The binder covers a mixed surface on a DUF4440 domain-containing protein, where strands carrying two tyrosines meet polar and acidic loops and a few helical residues. The binder is a nanobody, a single antibody domain with three recognition loops, CDR1, CDR2 and CDR3. Every structure and every change in binding described here comes from computational prediction, not from measurement.

Target sequence: MKISDEDFNELKDLEEKLWKAETRFDKNWMNKVLSSDFFEIGRSGKTYTREMTICCEPSEIPADLPLSNFKVSLIREDIAQVTYISSVNYQDGLEKGLRSSLWSKQSGEWKLEFHQGTPLYSAE

Starting nanobody: QVQLVESGGGLVQVGGSLRLSCVVSGSLFDFESIGWYRQAPGKRREMVADIYKSGRTAYAGSVKGRFTISRDNAKKTSYLQMNNVKPEDTGVYYCRLRVDFFYWGQGTQVTVSS

Backbone model:
């Protein structure tokens, strides 16, 4: 299946907003974007509920944008898998992750169903 | 769920010593960093010391040479050894943990009296 340019651009915008502090820590925005059954697995291997993700302590997100290697695969007309590389510039160094997000289109709106990060280590 | 509990705060005389502890509970595992921040009345919360997964440490200039951060991974505990304390060190000391998110403890009061 080939994704439309409109859906591709919408998913890219939504995903990148998860990496911007002003949207990531906006509880109204997060409640609209996350599905009711959303959960995620962090780079640590820990599982986080929807509530944990929304209610976590706000912070700066010094992530590089646009997201690197951003790809969308339509699994169904209304189900998209998004993959990319995250790069976050923490005080102790650059933290990279391989990211996978599962989105579903519900009543004309994309909702985030699942997110997982995996460590991507640089050679030292 | 990750929880941080600070202890060891209290009243200490100028030039004295105090040791703060932060116990991390909840799920096991690697953290990317754990550290200490402090907030004096009417001031912003500031970094005091961090220790990273690599073992590297960082200190605020105002505490370098006086404070030492350490960790005991088996006990999931970070320590802040405060030596030669000054009135400027008075404040609420918060433990901060980074894993996938940042987590904060409730804080412990340190009061330096003359």
């Amino acid at each position: 299946m080939k994704i439309s340019d409109e859906d591709f651009n919408e998913l890219k915008d939504l995903e990148e907003k998860l990496w911007k502090a002003e949207t990531r820590f906006d509880k109204n925005w997060m409640n609209k974007v996350l599905s009711s059954d959303f959960f995620e697995i962090g780079r640590s291997g820990k599982t986080y509920t929807r509530e944990m993700t929304i209610c976590c302590e706000p912070s700066e997100i010094p992530a590089d944008l646009p997201l690197s290697n951003f790809k969308v695969s339509l699994i169904r007309e209304d189900i998209a898998q998004v993959t990319y590389i995250s790069s976050v510039n923490y005080q102790d160094g650059l933290e990279k992750g391989l990211r996978s997000s599962l989105w579903s289109k519900q009543s004309g709106e994309w909702k985030l169903e699942f997110h997982q990060g995996t460590p991507l280590y640089s050679a030292e | 769920q990750v929880q941080l509990v600070e202890s060891g705060g209290g009243l200490v005389q100028v030039g004295g010593s105090l040791r703060l502890s932060c116990v991390v509970s909840g799920s096991l595992f690697d953290f990317e960093s754990i550290g200490w921040y402090r907030q004096a009345p009417g001031k912003r919360r500031e970094m005091v010391a961090d220790i990273y997964k690599s073992g590297r440490t960082a200190y605020a200039g105002s505490v370098k040479g006086r404070f030492t951060i350490s960790r005991d991974n088996a006990k999931k505990t970070s320590y802040l050894q405060m030596n030669n304390v000054k009135p400027e060190d008075t404040g609420v000391y918060y433990c901060r943990l980074r894993v996938d998110f940042f987590y904060w403890g409730q804080g412990t009061q340190v009061t330096v009296s003359s």

Numbering runs sequentially along each chain, without an antibody scheme, and all substitutions are in the binder. At the start, CDR3 makes most of the contacts, reaching from target Tyr48 and the Arg43–Ser44 loop to target Tyr90, Asp92 and Glu95. CDR1 meets target Arg43 and Lys46, CDR2 rests against target Asp92, and framework residues touch target Met52 and Glu57. This design is the first running best.

## Candidate 1

In Arg56Asn/Arg98Gln/Tyr103Ile, the most engaged residue replaced is Arg98, which lies against target Tyr90 and forms salt bridges with Asp92 and Glu95. Arg56 only grazes target Gln91 and Asp92, as Tyr103 does target Tyr48. Predicted affinity is much lower, and the binder has no reliable placement. Removing two positive charges from beside an acidic patch is a plausible cause.

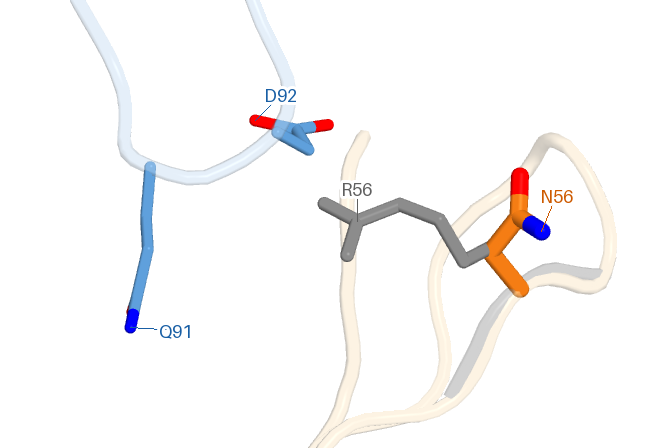
Arg56Asn is overlaid on the earlier pose near target Gln91 and Asp92, with the old side chain gray, the new one orange and target residues blue. Dashes in these pictures mark polar contacts in a single prediction; some don't hold up in repeat predictions, and the text doesn't count them.

## Candidate 2

Arg56Ser/Val99Glu/Phe101His/Tyr103Thr changes three lightly engaged residues along with Phe101, whose ring lies against target Tyr48, Thr53 and Cys56. The set is predicted to destabilize the complex. Glu99 gains a salt bridge to target Lys46, and His101 hydrogen-bonds to target Glu40 while staying on Tyr48, but Ser56 and Thr103 make no lasting contact. The new polar bonds may not repay the lost packing.

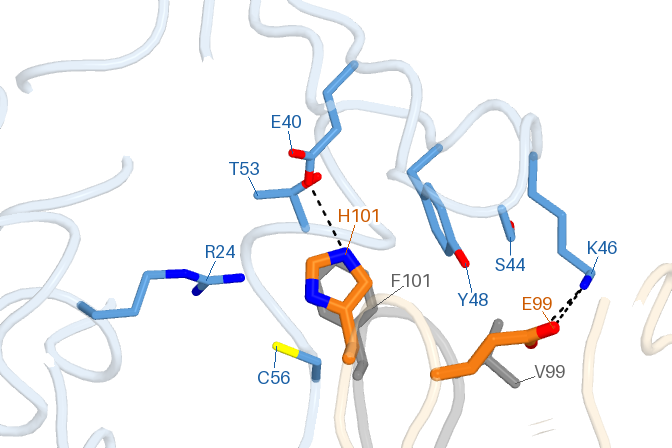
Phe101His and Val99Glu are shown with target Glu40, Lys46 and Tyr48.

## Candidate 3

Phe29Pro/Ser33Glu alters CDR1, where Phe29 brushes target Lys46 and Ser33 has no regular partner. Predicted affinity is higher, and both substitutions enter the running best. Pro29 sits against target Ser44 and Lys46, while Glu33 comes near the like charge of target Asp92. The proline, which may also stiffen the loop, has the more favorable-looking contacts, but the two effects cannot be separated.

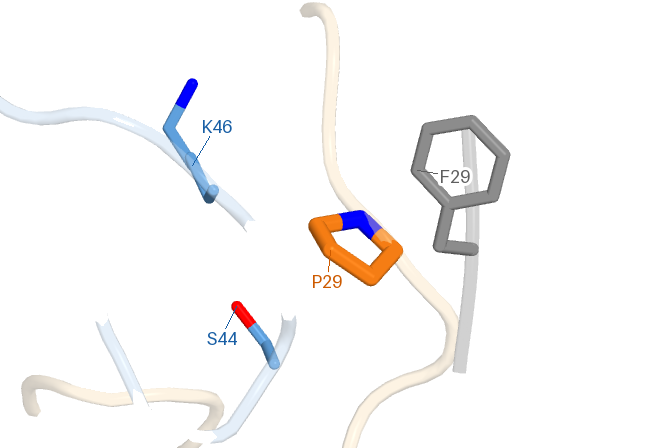
Phe29Pro is shown beside target Ser44 and Lys46.

## Candidate 4

Asp100Glu/Phe101Gly/Phe102Tyr rewrites the middle of CDR3. Asp100 fits against target Gly42 and Tyr48, hydrogen-bonding to the backbone of Arg43 and Ser44 and the side chains of Ser44 and Tyr48. Phe101 covers target Tyr48, Thr53 and Cys56, and Phe102 covers target Ser59 and Tyr90. The candidate is predicted to destabilize the complex greatly, and no dependable arrangement emerges. Glycine removes a ring and loosens the backbone, probably compounding any strain from the longer acid.

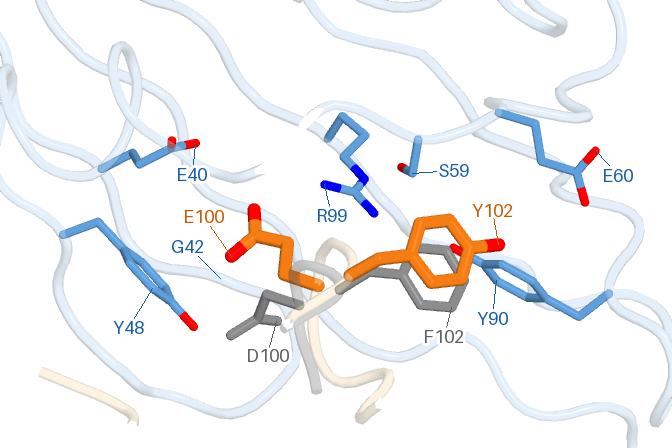
Asp100Glu and Phe102Tyr are overlaid on the earlier pose near target Gly42, Tyr48, Ser59 and Tyr90.

## Candidate 5

Asp100Tyr/Phe102Tyr keeps Phe101 but replaces the acid bonded to the target's Arg43–Ser44 loop and the ring on target Ser59 and Tyr90. Predicted affinity is far lower, with the binder's position left uncertain. The likelier culprit is Tyr100, since a bulky neutral ring cannot gather hydrogen bonds as a compact carboxylate does.

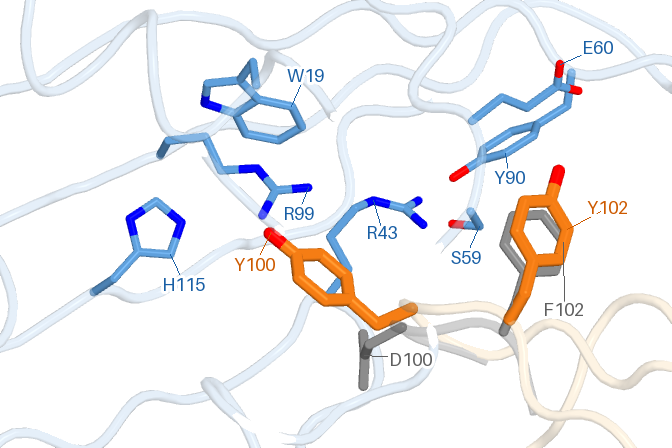
Asp100Tyr and Phe102Tyr are overlaid on the earlier pose near target Arg43, Ser59 and Tyr90.

## Candidate 6

Leu28Met/Asp50Tyr/Arg56Ser/Phe102Val spans all three loops. Leu28 touches target Lys46, Asp50 grazes target Gln91, Arg56 bonds to that glutamine's backbone, and Phe102 meets target Ser59 and Tyr90. Together the changes are predicted to destabilize the complex severely. No contacts can be trusted, though shortening residues 56 and 102 could weaken the hold around target Tyr90 and Gln91.

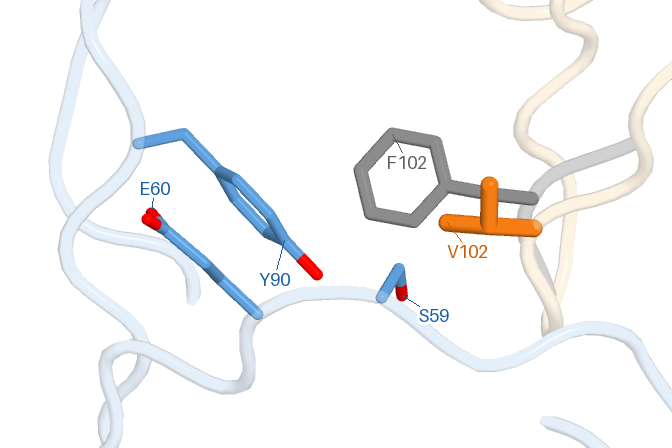
Phe102Val is shown with target Ser59, Glu60 and Tyr90.

## Candidate 7

Glu32Ala/Tyr52Gln/Asp100Tyr/Phe101Pro removes an acid near target Glu95, a tyrosine engaging target Gln91 and Asp92, and both CDR3 residues pressed against target Tyr48. The result is a much lower predicted affinity, without a settled binding geometry. Any relief of charge repulsion at position 32 is probably outweighed by losing the Asp100 hydrogen bonds and the neighboring ring.

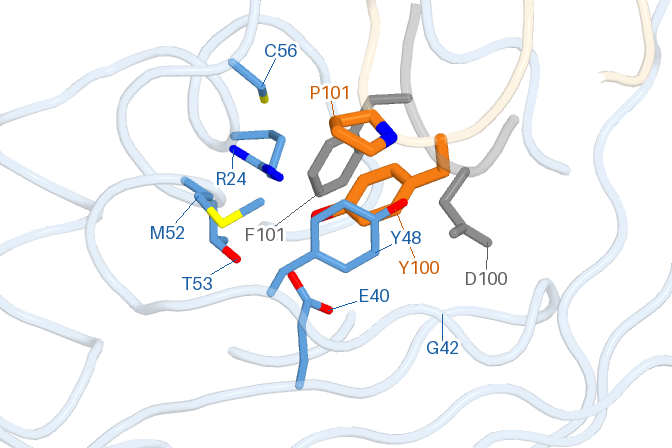
Asp100Tyr and Phe101Pro are overlaid on the earlier pose near target Gly42, Tyr48 and Cys56.

## Candidate 8

Arg98Glu/Asp100Gln/Phe101Glu/Phe102His replaces the CDR3 side chains that cover target Tyr48 and Tyr90 and bond to the nearby loops. Predicted affinity is far lower, and the chains find no convincing fit. Repulsion may contribute, because Glu98 would face target Asp92 and Glu95, and Glu101 would lie near target Glu40.

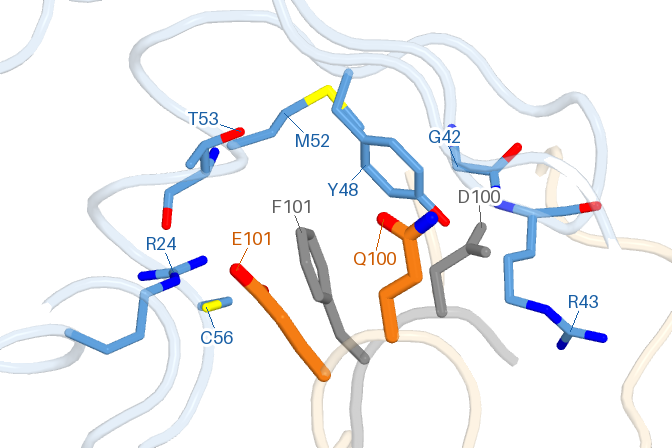
Asp100Gln and Phe101Glu are overlaid on the earlier pose near target Arg43, Tyr48 and Cys56.

## Candidate 9

Pro29Gln/Phe101Ser puts polar residues in place of the proline on target Ser44 and Lys46 and the ring on target Tyr48, Thr53 and Cys56. This pair is predicted to destabilize the complex. Gln29 holds no steady contact, and Ser101 scarcely reaches target Cys56. Binder Ser27 loses its backbone hydrogen bond to target Lys46, although Gln1 picks up target Met52. Reduced packing in both loops is the likely explanation.

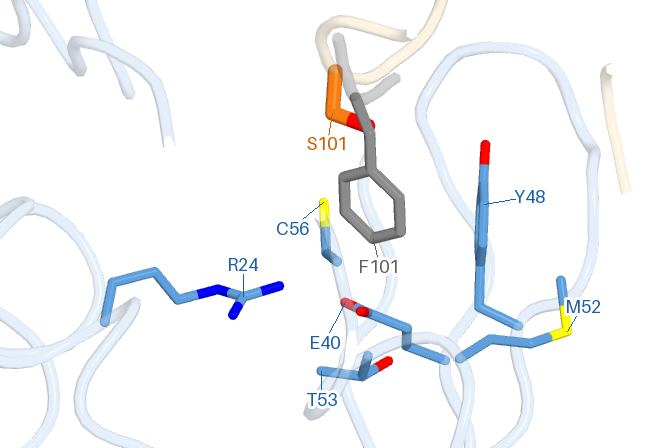
Phe101Ser is shown with target Tyr48, Thr53 and Cys56.

## Candidate 10

Leu28Phe/Asp100Glu/Tyr103Phe lengthens the acid at the target's Arg43–Ser44 loop and changes residues that touch target Lys46 and graze Tyr48. Predicted affinity is lower. Glu100 keeps the aspartate's hydrogen bonds, but neither new phenylalanine engages the target. Pro29 also leaves target Ser44 and Lys46, and Phe102 leaves target Tyr90. The extra methylene may preserve the bonds at the price of displacing the surrounding loops.

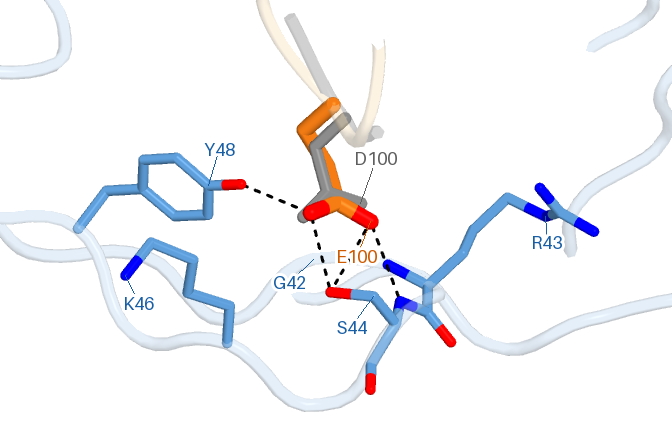
Asp100Glu is shown with target Gly42, Arg43, Ser44 and Tyr48.

## Candidate 11

Val99Ile/Phe101Tyr/Phe102Tyr enlarges a residue that skims target Ser44 and Tyr48. It also adds hydroxyls to two rings, one on target Tyr48, Thr53 and Cys56, the other on target Ser59 and Tyr90. The combination is predicted to stabilize the complex and becomes the running best.

Tyr101 hydrogen-bonds to target Arg24 and Glu40 while lying against Arg24, Tyr48 and Cys56. Ile99 remains peripheral, Tyr102 keeps only target Ser59, and Ser27 loses its bond to target Lys46. A ring that both packs and reaches charged partners is an attractive explanation, although Tyr101 is not tested alone.

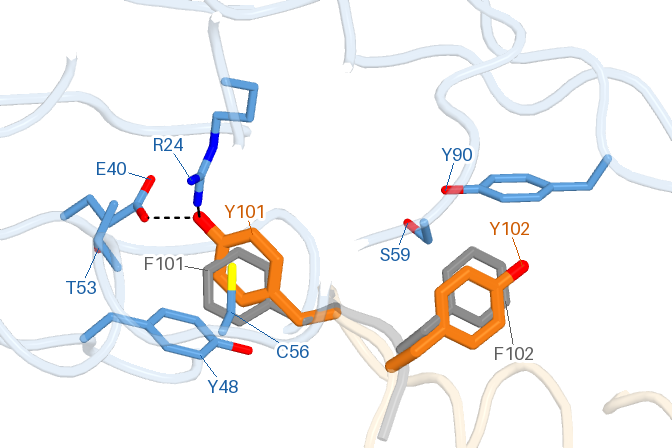
Phe101Tyr and Phe102Tyr are shown with target Arg24, Glu40, Tyr48 and Ser59.

## Candidate 12

Pro29Ile/Glu32Arg/Arg56Thr/Tyr103Trp affects the proline on target Ser44 and Lys46, the acid near target Glu95, the arginine on target Gln91 and Asp92, and a tyrosine skirting target Lys46 and Tyr48. Predicted affinity comes out lower. Trp103 settles on target Tyr48, to which Ile99 gains a backbone hydrogen bond. However, the other three new residues have no stable partners, and Tyr101 no longer packs against target Arg24. These losses apparently outweigh the gains.

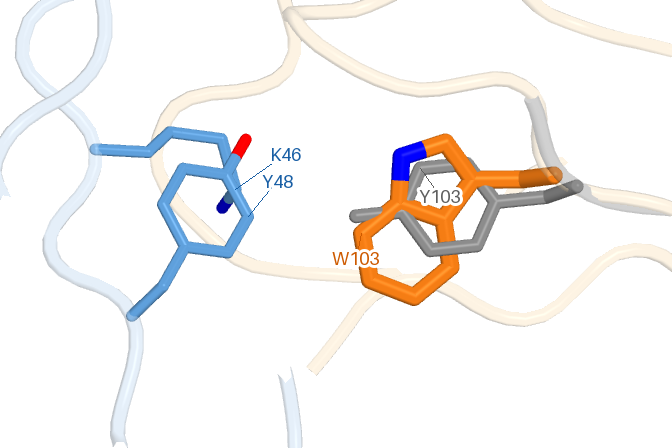
Tyr103Trp is shown beside target Lys46 and Tyr48.

## Candidate 13

Ser27Tyr/Asp100Asn/Tyr103Phe changes two residues in glancing contact with target Lys46 and neutralizes the acid at the target's Arg43–Ser44 loop. It is predicted to destabilize the complex strongly, leaving no well-defined interface. Asparagine matches aspartate in size but trades an acceptor oxygen for a donor group, which probably suits this loop poorly. The bulk of Tyr27 may also matter.

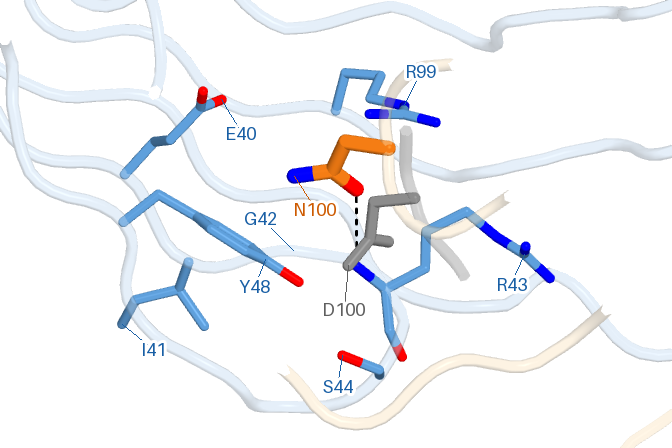
Asp100Asn is shown with target Gly42, Arg43, Ser44 and Tyr48.

## Candidate 14

Arg98Asp/Tyr103Trp reverses the charge of the residue that rests on target Tyr90 and pairs with Glu95, and enlarges the ring grazing target Lys46 and Tyr48. Predicted affinity is much lower, and the binder cannot be placed with confidence. Aspartate would offer little to the target's tyrosine and repel its glutamate, making position 98 the main suspect.

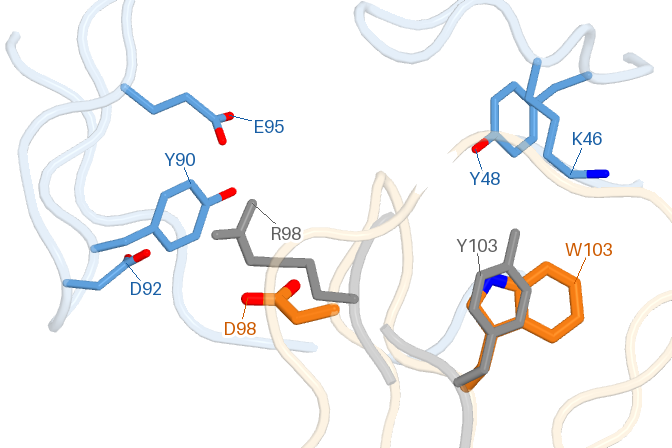
Arg98Asp and Tyr103Trp are overlaid on the earlier pose near target Tyr48, Tyr90 and Glu95.

## Candidate 15

Asp50Tyr/Arg98Gly/Tyr101Phe/Tyr102Trp removes the arginine paired with target Glu95 and the hydroxyl bonded to target Arg24 and Glu40. It also enlarges the unengaged Asp50 and the ring on target Ser59. These changes are predicted to destabilize the complex greatly, and no clear binding mode remains. Since earlier designs accommodate Phe101, that reversion alone seems unlikely to explain so large a loss.

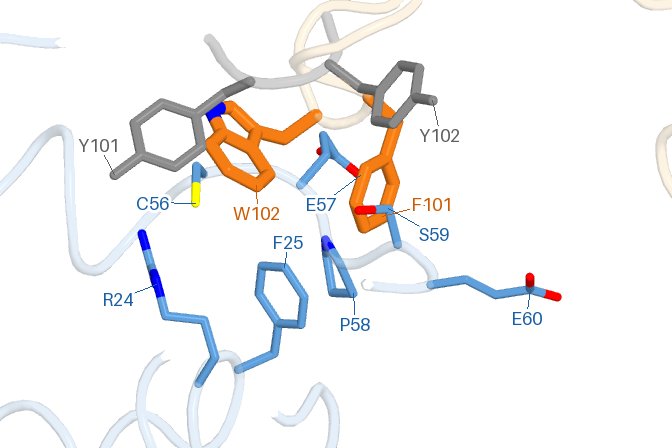
Tyr101Phe and Tyr102Trp are overlaid on the earlier pose near target Arg24, Cys56 and Ser59.

## Candidate 16

Tyr101Trp/Tyr102His exchanges the ring that engages target Arg24, Glu40, Tyr48 and Cys56, along with its neighbor on target Ser59. Predicted affinity is far lower. His102 still meets target Ser59, but Trp101 retains only target Tyr48. Pro29 slips off target Ser44, and Arg56 off target Asp92, whose like charge Glu32 now approaches. Aromatic character alone seems insufficient at position 101, where shape and hydrogen bonding probably count too.

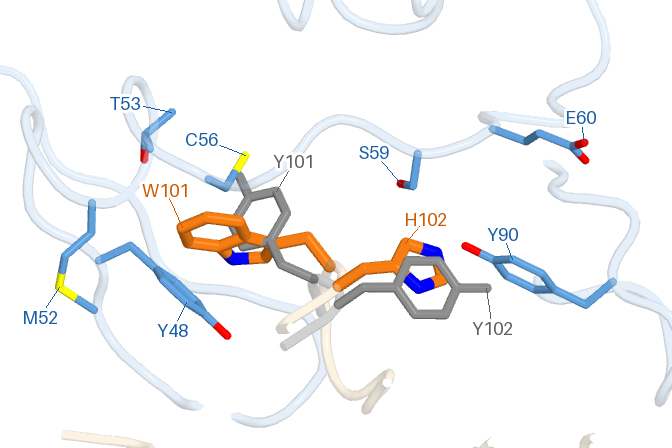
Tyr101Trp and Tyr102His are shown with target Tyr48, Cys56 and Ser59.

## Candidate 17

Pro29Asn/Arg98Asn places small amides where proline meets target Ser44 and Lys46 and arginine meets target Tyr90 and Glu95. The pair is predicted to destabilize the complex sharply, and the docking is unresolved. Asparagine offers neither proline's rigidity nor arginine's reach and charge, so both sites may suffer.

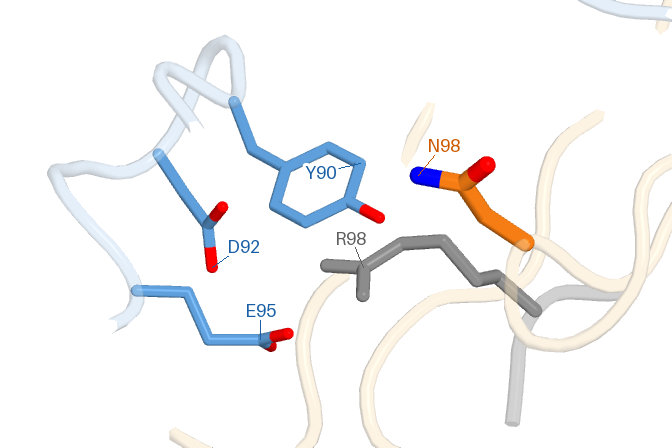
Arg98Asn is overlaid on the earlier pose near target Tyr90, Asp92 and Glu95.

## Candidate 18

Tyr52Ile/Tyr101Arg replaces two hydrogen-bonding tyrosines, the first linked to target Gln91 and the second to target Arg24 and Glu40. A much lower predicted affinity follows. Arg101 forms a salt bridge with target Glu40, bonds to the backbone of Met52 and lies along Tyr48 and Cys56, but it also approaches the positive target Arg24. Ile52 touches only target Asp92, and Arg56 loses target Gln91 and Asp92, while Tyr102 gains target Tyr90. Repulsion and a loosened CDR2 plausibly outweigh the new contacts.

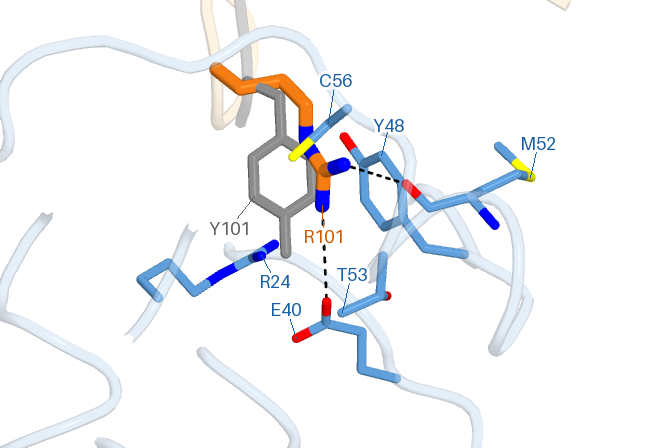
Tyr101Arg is shown with target Arg24, Glu40, Tyr48 and Met52.

## Candidate 19

Leu28Val/Phe31Val/Glu32Gln/Thr57Ile changes three residues that now have no steady target contact, plus the acid close to target Glu95. Predicted affinity is higher, and all four substitutions are kept. Gln32 lightly touches target Glu95, while the other three remain unengaged. Elsewhere, Ser27 regains its backbone bond to target Lys46, Asp30 meets target Ser44, and Ser54 hydrogen-bonds to target Asp92, though Arg56 stops packing there. Relief of repulsion and small loop adjustments may both contribute, but no single substitution can be credited.

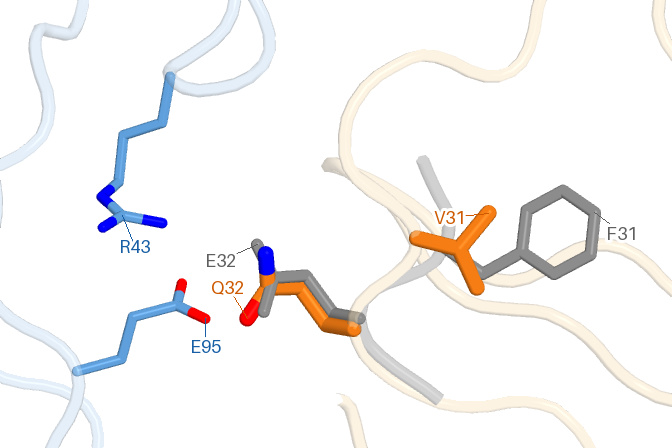
Glu32Gln and Phe31Val are shown with target Arg43 and Glu95.

## The design and its target

Candidate 19 is the overall best, with a predicted affinity far higher than that of the start. It combines Phe29Pro/Ser33Glu, Val99Ile/Phe101Tyr/Phe102Tyr and Leu28Val/Phe31Val/Glu32Gln/Thr57Ile.

Final nanobody: QVQLVESGGGLVQVGGSLRLSCVVSGSVPDVQEIGWYRQAPGKRREMVADIYKSGRIAYAGSVKGRFTISRDNAKKTSYLQMNNVKPEDTGVYYCRLRIDYYYWGQGTQVTVSS

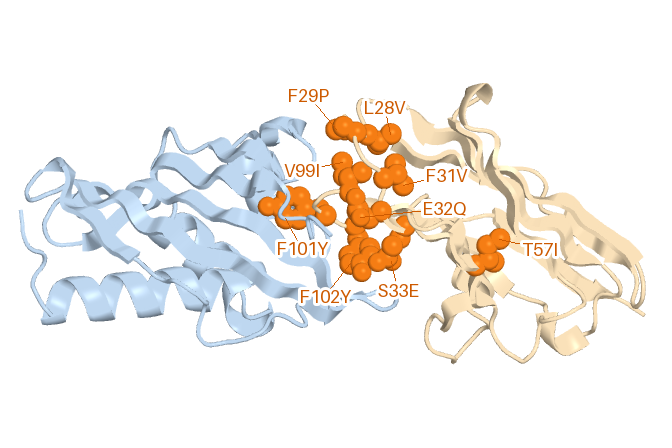
The whole final complex is shown with the target pale blue, the binder pale orange and the side chains that differ from the start as orange spheres.

The predictions favor an interface built on three CDR3 side chains, although each preference is inferred from grouped substitutions. Position 98 suits arginine, long enough to lie on target Tyr90 and charged to pair with Glu95. Position 100 suits aspartate, a short acid that collects hydrogen bonds from target Arg43, Ser44 and Tyr48. Every candidate that changes either position fares worse. Position 101 suits a six-membered aromatic ring against target Tyr48 and Cys56, preferably tyrosine, which also reaches target Arg24 and Glu40.

Around this core, the predictions favor proline at 29 against target Ser44 and Lys46, tyrosine or phenylalanine at 102 on target Ser59, and hydrogen-bonding side chains at 52, 54 and 56 facing target Gln91 and Asp92. A neutral amide at 32 may help beside target Glu95. They disfavor neutral or acidic replacements at 98, a longer or uncharged residue at 100, and small, charged or oversized residues at 101, as well as new polar bonds gained at the expense of existing packing.